Target, the RNA chaperone Hfq from Alphaproteobacteria: MSKQDKLLPIQNTFLENIKESKKVVEIHLINGILLKCKILNMDNFSLLVDLNNKKSLIYKHSIAYIK

Starting nanobody, numbered sequentially along the chain: QVQLVESGGGLVQAGGSLRLSCAASGRTFSDYTMGWFRQAPGKEREIVGAINRDGLIEYYADSVRGRVTISRDYAQNTVYLQMNSLKPEDTAVYYCAASRIEDFYLMNRIEEYDYWGQGTQVTVSS

Predicted complex (target, then binder):
């Protein structure tokens, strides 16, 4: 059982809220691509997204920001 | 085949806004990835941005990111380029183009675009 959060990153809270909301978000990649998709799941390094009913894995290091 | 006609160009002061339109003729509009390109005098034609066939994936060149928005209207077979905070460096002929590519990482490649409009002039005065 992990300790309750003195170390909760803003990233985890933000992304978990988006996943739970099931809303479509904008994922802006560092190379200029913008994806309008839902976040289905995540781990420390990746987001699993639904992009037009297809699952894609997006590595967090390729993301500039999410809104 | 698709035919493309741009409109909405003109003269605008720096800091101003313009909305360009690209009307497509043909029943296959929804089969195309659409791009906006521009060519300034003495320069090569360059991508401004693109939008894939279902509208869920967009690309914007670094020089315009945050200042332009591409959208498409399937009922009117029209693609728009909304340009804000215009700079004299944005002065160019703007072209609409269409491609049948499905791989979105190809959407910024000019050689993938087969159908082109005639262009519309945008002039940004200082």
């Amino acid at each position: 059982m992990s300790k309750q959060d003195k170390l909760l990153p803003i990233q985890n809270t933000f992304l978990e809220n988006i996943k739970e909301s099931k809303k479509v978000v904008e994922i802006h990649l560092i190379n200029g691509i913008l994806l309008k998709c839902k976040i289905l799941n995540m781990d420390n390094f990746s987001l699993l997204v639904d992009l037009n009913n297809k699952k894609s894995l997006i590595y967090k290091h390729s993301i500039a920001y999410i809104k | 085949q698709v035919q493309l006609v741009e409109s909405g160009g003109g003269l605008v002061q720096a800091g101003g806004s313009l909305r360009l339109s690209c009307a497509a003729s043909g029943r296959t509009f929804s089969d195309y990835t659409m791009g906006w390109f521009r060519q300034a005098p003495g320069k090569e034609r360059e991508i401004v941005g693109a939008i894939n066939r279902d509208g869920l994936i967009e690309y914007y060149a670094d020089s315009v990111r945050g200042r332009v928005t591409i959208s498409r209207d399937y009922a009117q077979n029209t693609v728009y380029l909304q340009m804000n905070s215009l700079k004299p460096e944005d002065t160019a002929v703007y072209y609409c183009a269409a491609s049948r590519i499905e791989d979105f990482y190809l959407m910024n490649r000019i050689e993938e675009y087969d159908y082109w409009g005639q262009g519309t002039q945008v002039t940004v005065s200082s």

Every structure and binding verdict here comes from computation rather than experiment.

## Candidate 1: I57W+Y59L

Problem: In the nanobody's CDR2 loop, I57 rests against Hfq's L35 and L51, and Y59 against G32 and I33. What does I57W+Y59L do?

Solution: It ranks far lower than the parent, the best design so far, and yields no reliable pose. Tryptophan may crowd the site, or leucine may cover less than the ring did.

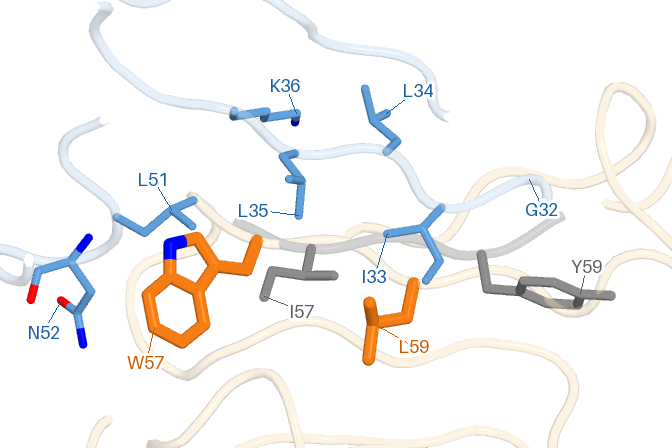
I57W+Y59L near Hfq's G32, I33, L35 and L51, with old side chains gray, new ones orange and target residues blue. Throughout, dashed lines are the polar contacts of just the one model drawn; the text counts only contacts that most of the models share.

## Candidate 2: D54E+L56V

Problem: D54 hydrogen-bonds to Hfq's N52, while L56 touches N52 and makes a backbone hydrogen bond with K36. How does D54E+L56V fare?

Solution: The ranking holds about level, so the parent stays. E54 trades its hydrogen bond for simple contact with N52, and V56 keeps both interactions. That lost bond seems dispensable here.

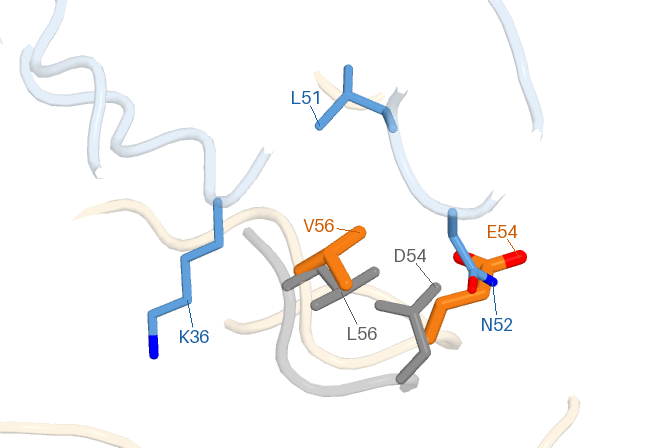
D54E+L56V beside Hfq's K36, L51 and N52.

## Candidate 3: E58R

Problem: E58 lies against Hfq's L34, bonds to its backbone and forms a salt bridge with K36. What if E58R reverses the charge?

Solution: The change is predicted to destabilize the complex severely, leaving no trustworthy pose. Arginine probably replaces attraction to the target's lysine with repulsion.

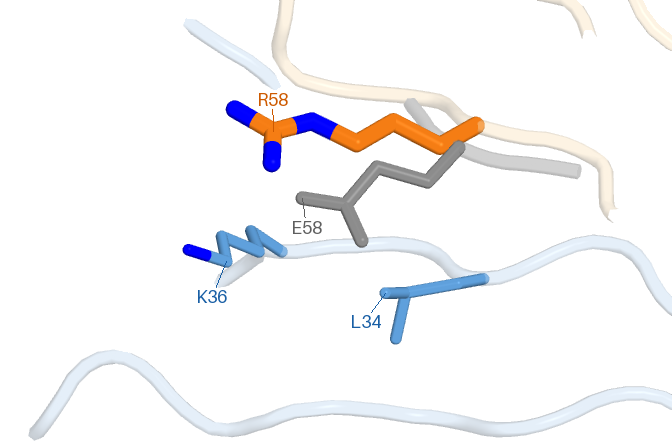
E58R next to Hfq's L34 and K36.

## Candidate 4: L56M

Problem: L56 meets Hfq's K36 through its backbone and also touches N52. How does the more flexible L56M compare?

Solution: It ranks about the same and is not kept. M56 retains the backbone bond but loses the N52 contact, which apparently contributes little.

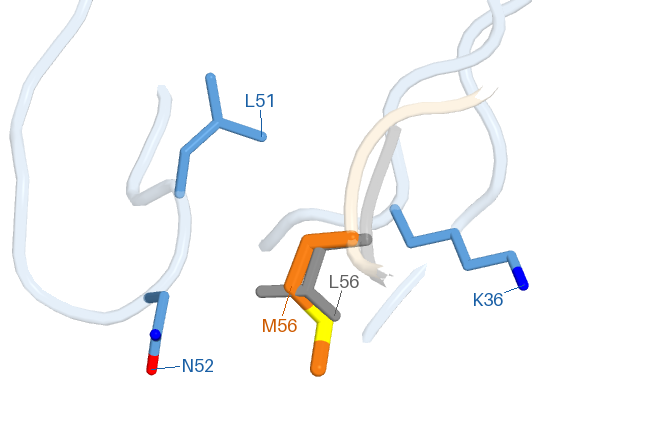
L56M near Hfq's K36, L51 and N52.

## Candidate 5: L56T

Problem: L56T puts a small polar side chain at that same spot by Hfq's K36 and N52. Does it matter?

Solution: Predicted stability is essentially unchanged, and leucine stays. T56 also keeps only the backbone bond, an interaction that needs no particular side chain.

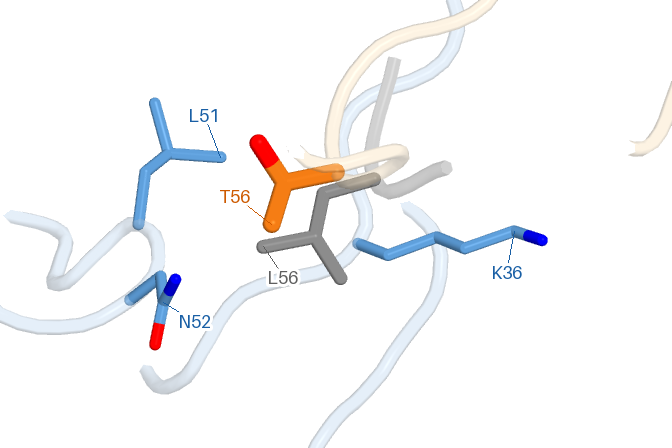
L56T near Hfq's K36, L51 and N52.

## Candidate 6: E58S+Y59R

Problem: E58 engages Hfq's L34 and K36, and Y59 covers G32 and I33. What comes of E58S+Y59R?

Solution: The pair ranks lower, with no dependable pose. Serine cannot form the salt bridge, and arginine brings charge to a nonpolar patch, so either could be responsible.

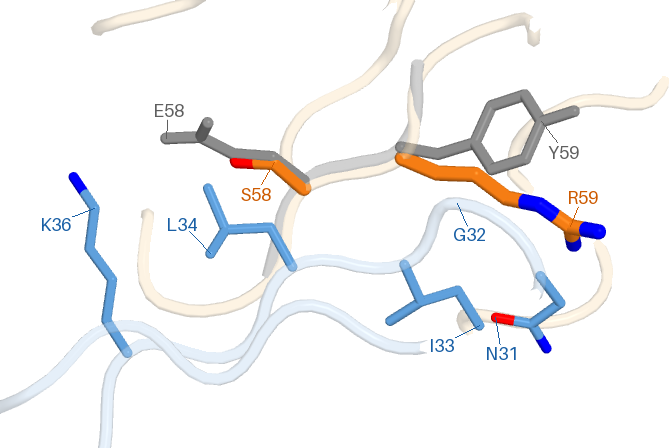
E58S+Y59R along Hfq's G32, I33, L34 and K36.

## Candidate 7: G55V+I57S

Problem: In CDR2, G55 only grazes Hfq's K36, while I57 sits on L35 and L51. Where does G55V+I57S land?

Solution: It ranks lower, and its placement is uncertain. Serine likely gives up hydrophobic packing, and valine may restrict a loop that needs glycine's flexibility.

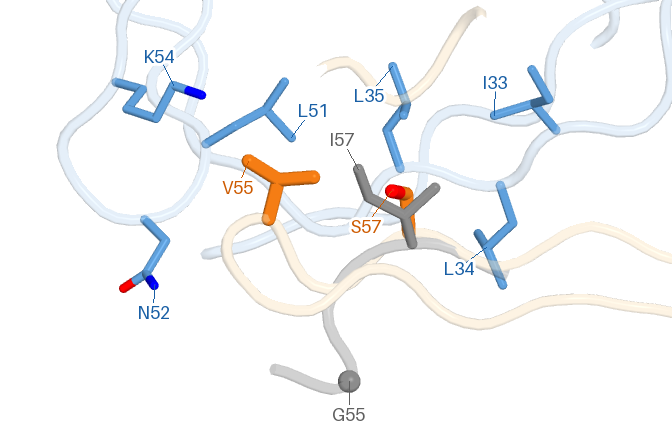
G55V+I57S near Hfq's L35, L51 and N52.

## Candidate 8: D54Y+Y59P

Problem: D54 bonds to Hfq's N52, and Y59 leans on G32 and I33. What is the effect of D54Y+Y59P?

Solution: A large destabilization is predicted, without a convincing pose. Proline could distort the backbone between E58 and Y60, which bond to Hfq's L34 and G32, though D54Y may contribute too.

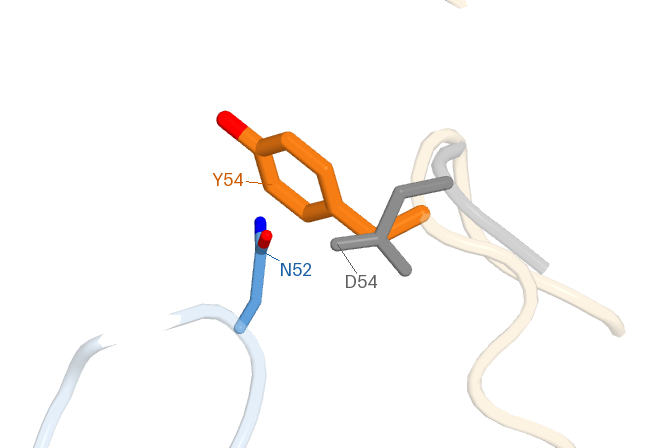
D54Y beside Hfq's N52, overlaid on the parent's pose.

## Candidate 9: Y59F+F104W

Problem: Y59 contacts Hfq's G32 and I33, and F104, in CDR3, touches only I33. How does Y59F+F104W do?

Solution: This candidate ranks higher and becomes the parent. F59 keeps tyrosine's contacts, while W104 reaches Hfq's L29, I33, L35, L51 and I58. The larger ring plausibly buries more of this greasy surface, although the two changes are not tested apart.

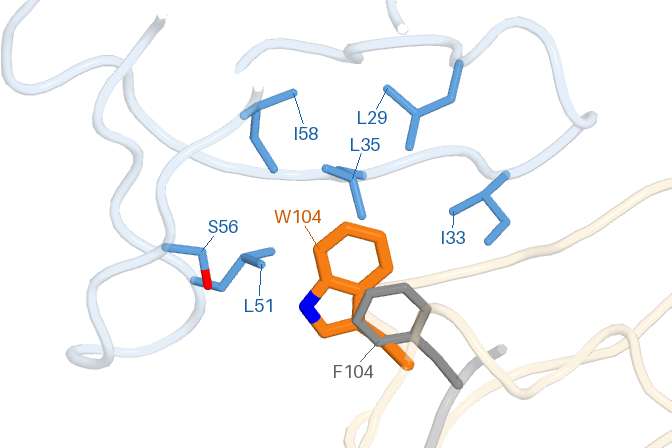
F104W among Hfq's L29, I33, L35, L51 and I58.

## Candidate 10: L56E+Y105W

Problem: L56 adjoins Hfq's K36 and N52, and CDR3's Y105 just brushes I33. What happens with L56E+Y105W?

Solution: The ranking drops far lower, and no clear pose emerges. Added charge and added bulk arrive together, so this candidate cannot separate their effects.

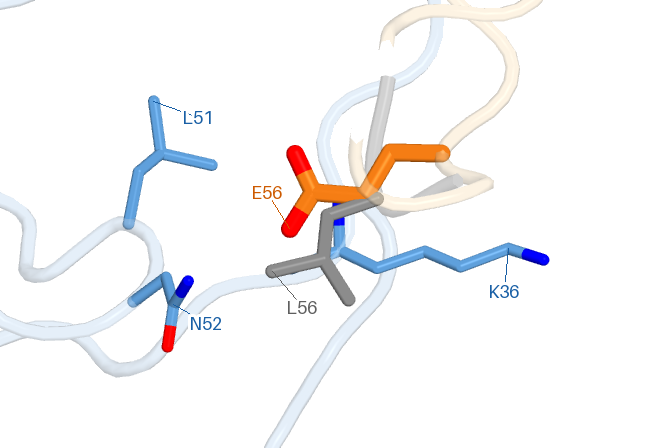
L56E near Hfq's K36 and N52, overlaid on the parent's pose.

## Candidate 11: I101T+Y105R

Problem: In CDR3, I101 has no lasting contact with Hfq, and Y105 scarcely reaches I33. What does I101T+Y105R bring?

Solution: The pair is predicted to stabilize the complex, and both changes carry forward. Neither new residue touches the target consistently, and W104 loses its contact with Hfq's I58, so the contacts do not explain the gain.

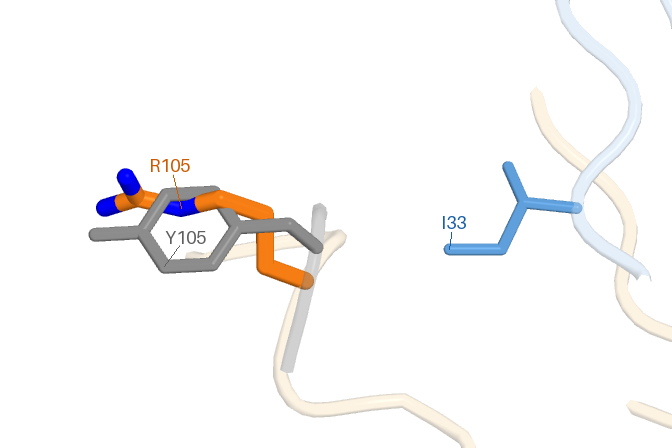
Y105R near Hfq's I33.

## Candidate 12: L56A+W104F

Problem: L56 now packs against Hfq's K36 and N52, and W104 against I33, L35 and L51. What if L56A+W104F shrinks both?

Solution: It ranks far lower. The pose shifts, A56 keeps only its backbone bond to K36, and F104 merely skims I33. Lost hydrophobic coverage is a likely cause.

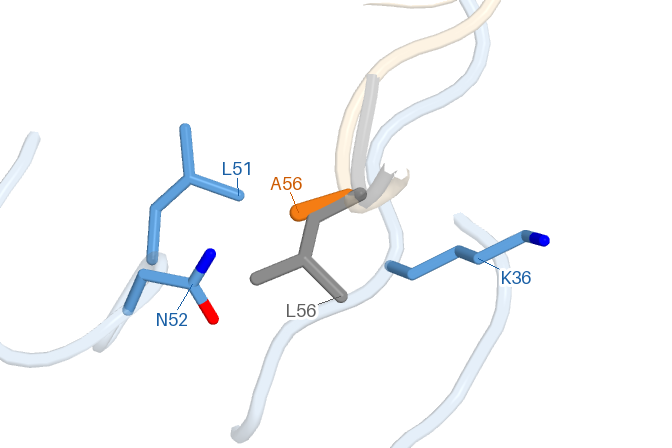
L56A near Hfq's K36, L51 and N52.

## Candidate 13: L56E

Problem: How does L56E behave alone, replacing the leucine that touches Hfq's K36 and N52?

Solution: It is predicted to destabilize the complex sharply, with no reliable pose, despite the nearby lysine. Since methionine and threonine are tolerated, the charge may be at fault, perhaps because it sits between the binder's acidic D54 and E58.

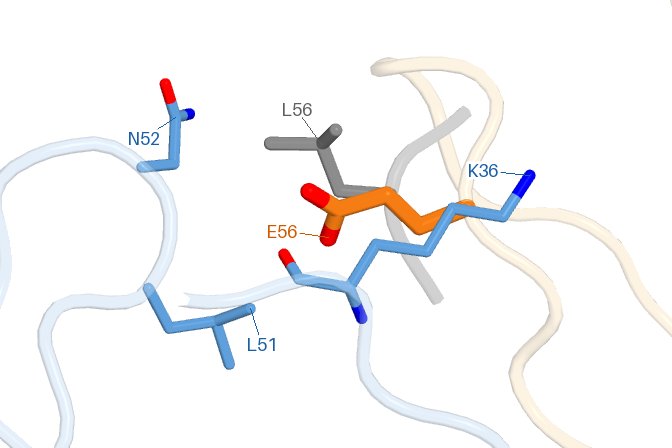
L56E beside Hfq's K36 and N52, overlaid on the parent's pose.

## Candidate 14: I57V

Problem: I57 nestles against Hfq's L35 and L51. What follows when I57V trims one carbon?

Solution: The design ranks higher and is the new parent. V57 touches the same two leucines, so the contacts offer no clear explanation. A smaller hydrophobic side chain may simply fit more comfortably.

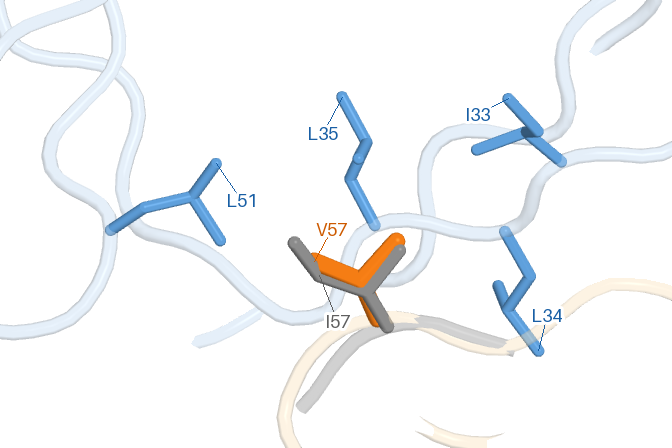
I57V against Hfq's L35 and L51.

## Candidate 15: E58G

Problem: E58G removes the side chain that lies on Hfq's L34 and pairs with K36. How does the complex respond?

Solution: It ranks far lower, with no credible pose. Glycine could still make the backbone bond, which suggests that glutamate's charge, packing or more restricted backbone matters.

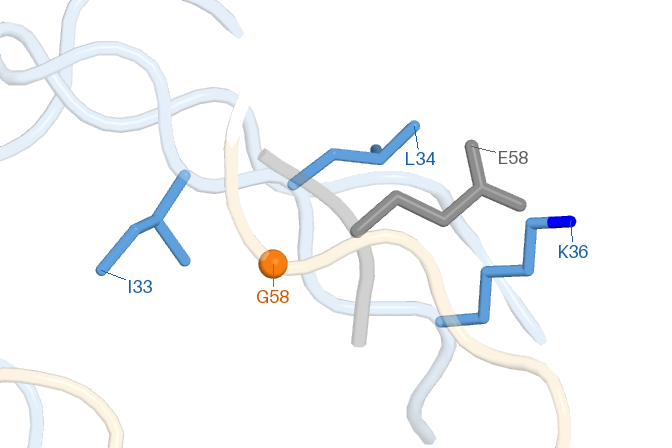
E58G near Hfq's L34 and K36, overlaid on the parent's pose.

## Candidate 16: L56G+W104F

Problem: L56 touches Hfq's N52 and bonds to K36, while W104 covers I33, L35, L51 and, once again, I58. What does L56G+W104F do?

Solution: The candidate ranks lower. G56 keeps just the backbone bond, D54 now packs against N52, and F104 misses Hfq's I58 while retaining the other three. The smaller ring or the looser backbone could explain the decline.

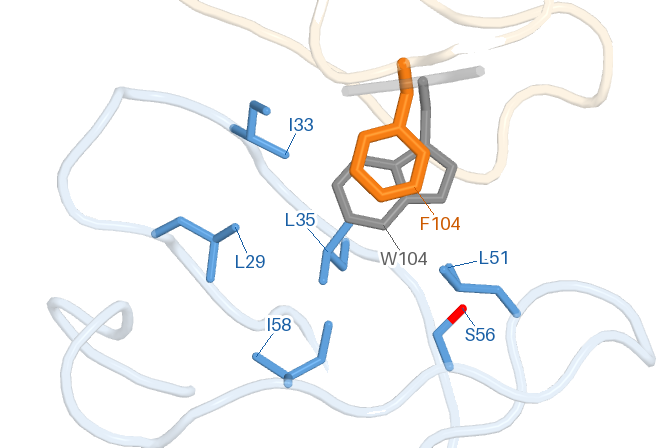
W104F among Hfq's I33, L35, L51 and I58.

## Candidate 17: E58L+F59H

Problem: E58 holds Hfq's L34 and K36, and F59 lies over G32 and I33. How does E58L+F59H compare?

Solution: The prediction is a strong destabilization, and the pose is unresolved. The salt bridge is again unavailable, and histidine's more polar ring may suit the isoleucine poorly.

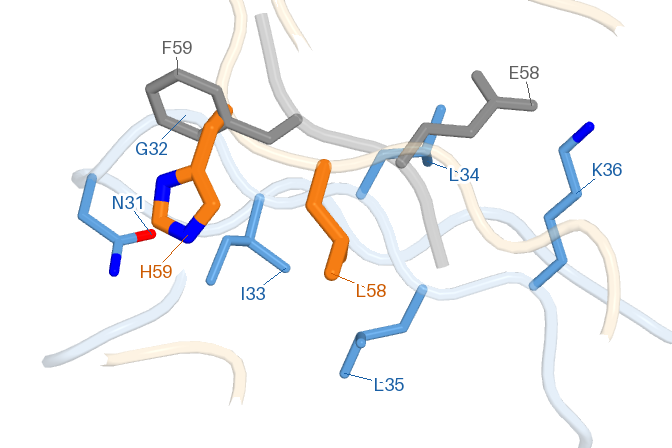
E58L+F59H along Hfq's G32, I33, L34 and K36, overlaid on the parent's pose.

## Candidate 18: G55P+R105K

Problem: G55 and R105 make only glancing contact with Hfq's K36 and I33, respectively. Does G55P+R105K register?

Solution: It ranks lower. P55 has no steady target contact and K105 still grazes I33, so little changes at the interface. Proline may instead strain the CDR2 loop.

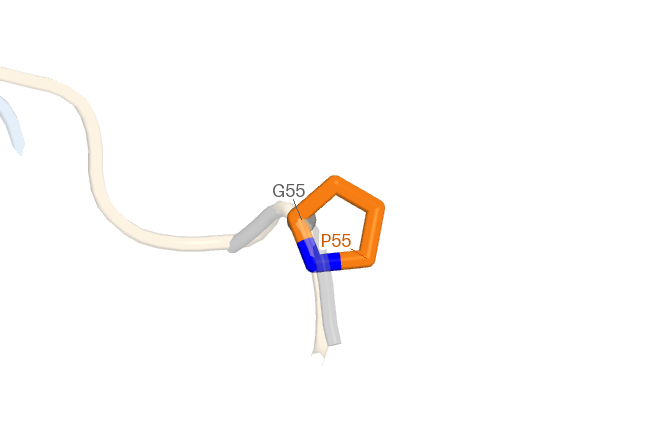
G55P, with no target residue close enough to draw.

## Candidate 19: F59L

Problem: F59 presents a flat ring to Hfq's G32 and I33. What about the branched side chain of F59L?

Solution: The change is predicted to destabilize the complex. L59 touches both residues, but probably covers them less fully than an aromatic ring does.

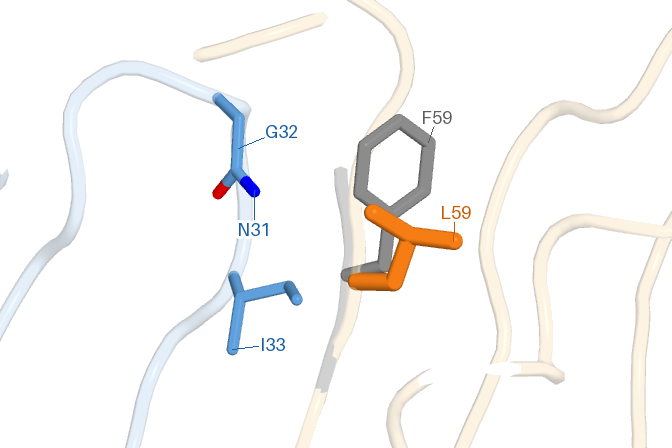
F59L beside Hfq's N31, G32 and I33.

## What Hfq wants from a binder

Candidate 14 is the best overall, carrying I57V+Y59F+I101T+F104W+Y105R. It ranks far higher than the starting nanobody, and its predicted interface has moderate confidence.

Final sequence: QVQLVESGGGLVQAGGSLRLSCAASGRTFSDYTMGWFRQAPGKEREIVGAINRDGLVEFYADSVRGRVTISRDYAQNTVYLQMNSLKPEDTAVYYCAASRTEDWRLMNRIEEYDYWGQGTQVTVSS

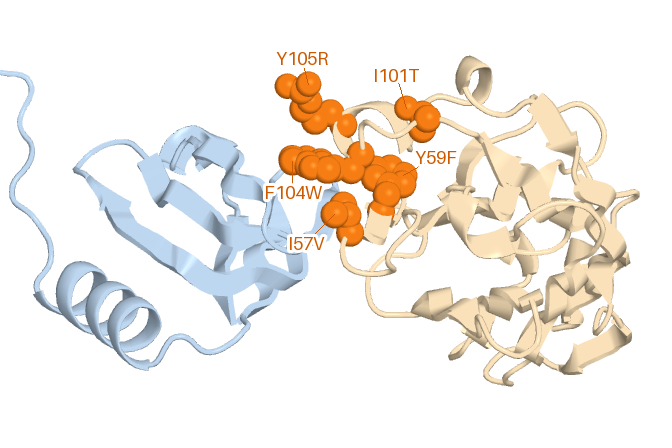
The final complex, with Hfq pale blue, the nanobody pale orange and side chains that differ from the start as orange spheres.

The predictions favor a binder that runs alongside an Hfq strand, with backbone hydrogen bonds from its positions 56, 58 and 60 to the target's K36, L34 and G32. Its side chains then supply a compact hydrophobic valine at 57 for Hfq's L35 and L51, a glutamate at 58 for K36, and a phenylalanine at 59 for G32 and I33. From CDR3, tryptophan at 104 spans the target's I33, L35, L51 and I58.

Binder position 56 accepts several uncharged side chains, but glutamate is disfavored there. The predictions also argue against replacing E58 or putting leucine at 59. Replacing G55 and shrinking W104 look risky too, though both are tried only alongside other changes. T101 and R105 are favored as a pair, for reasons the modelled contacts do not reveal.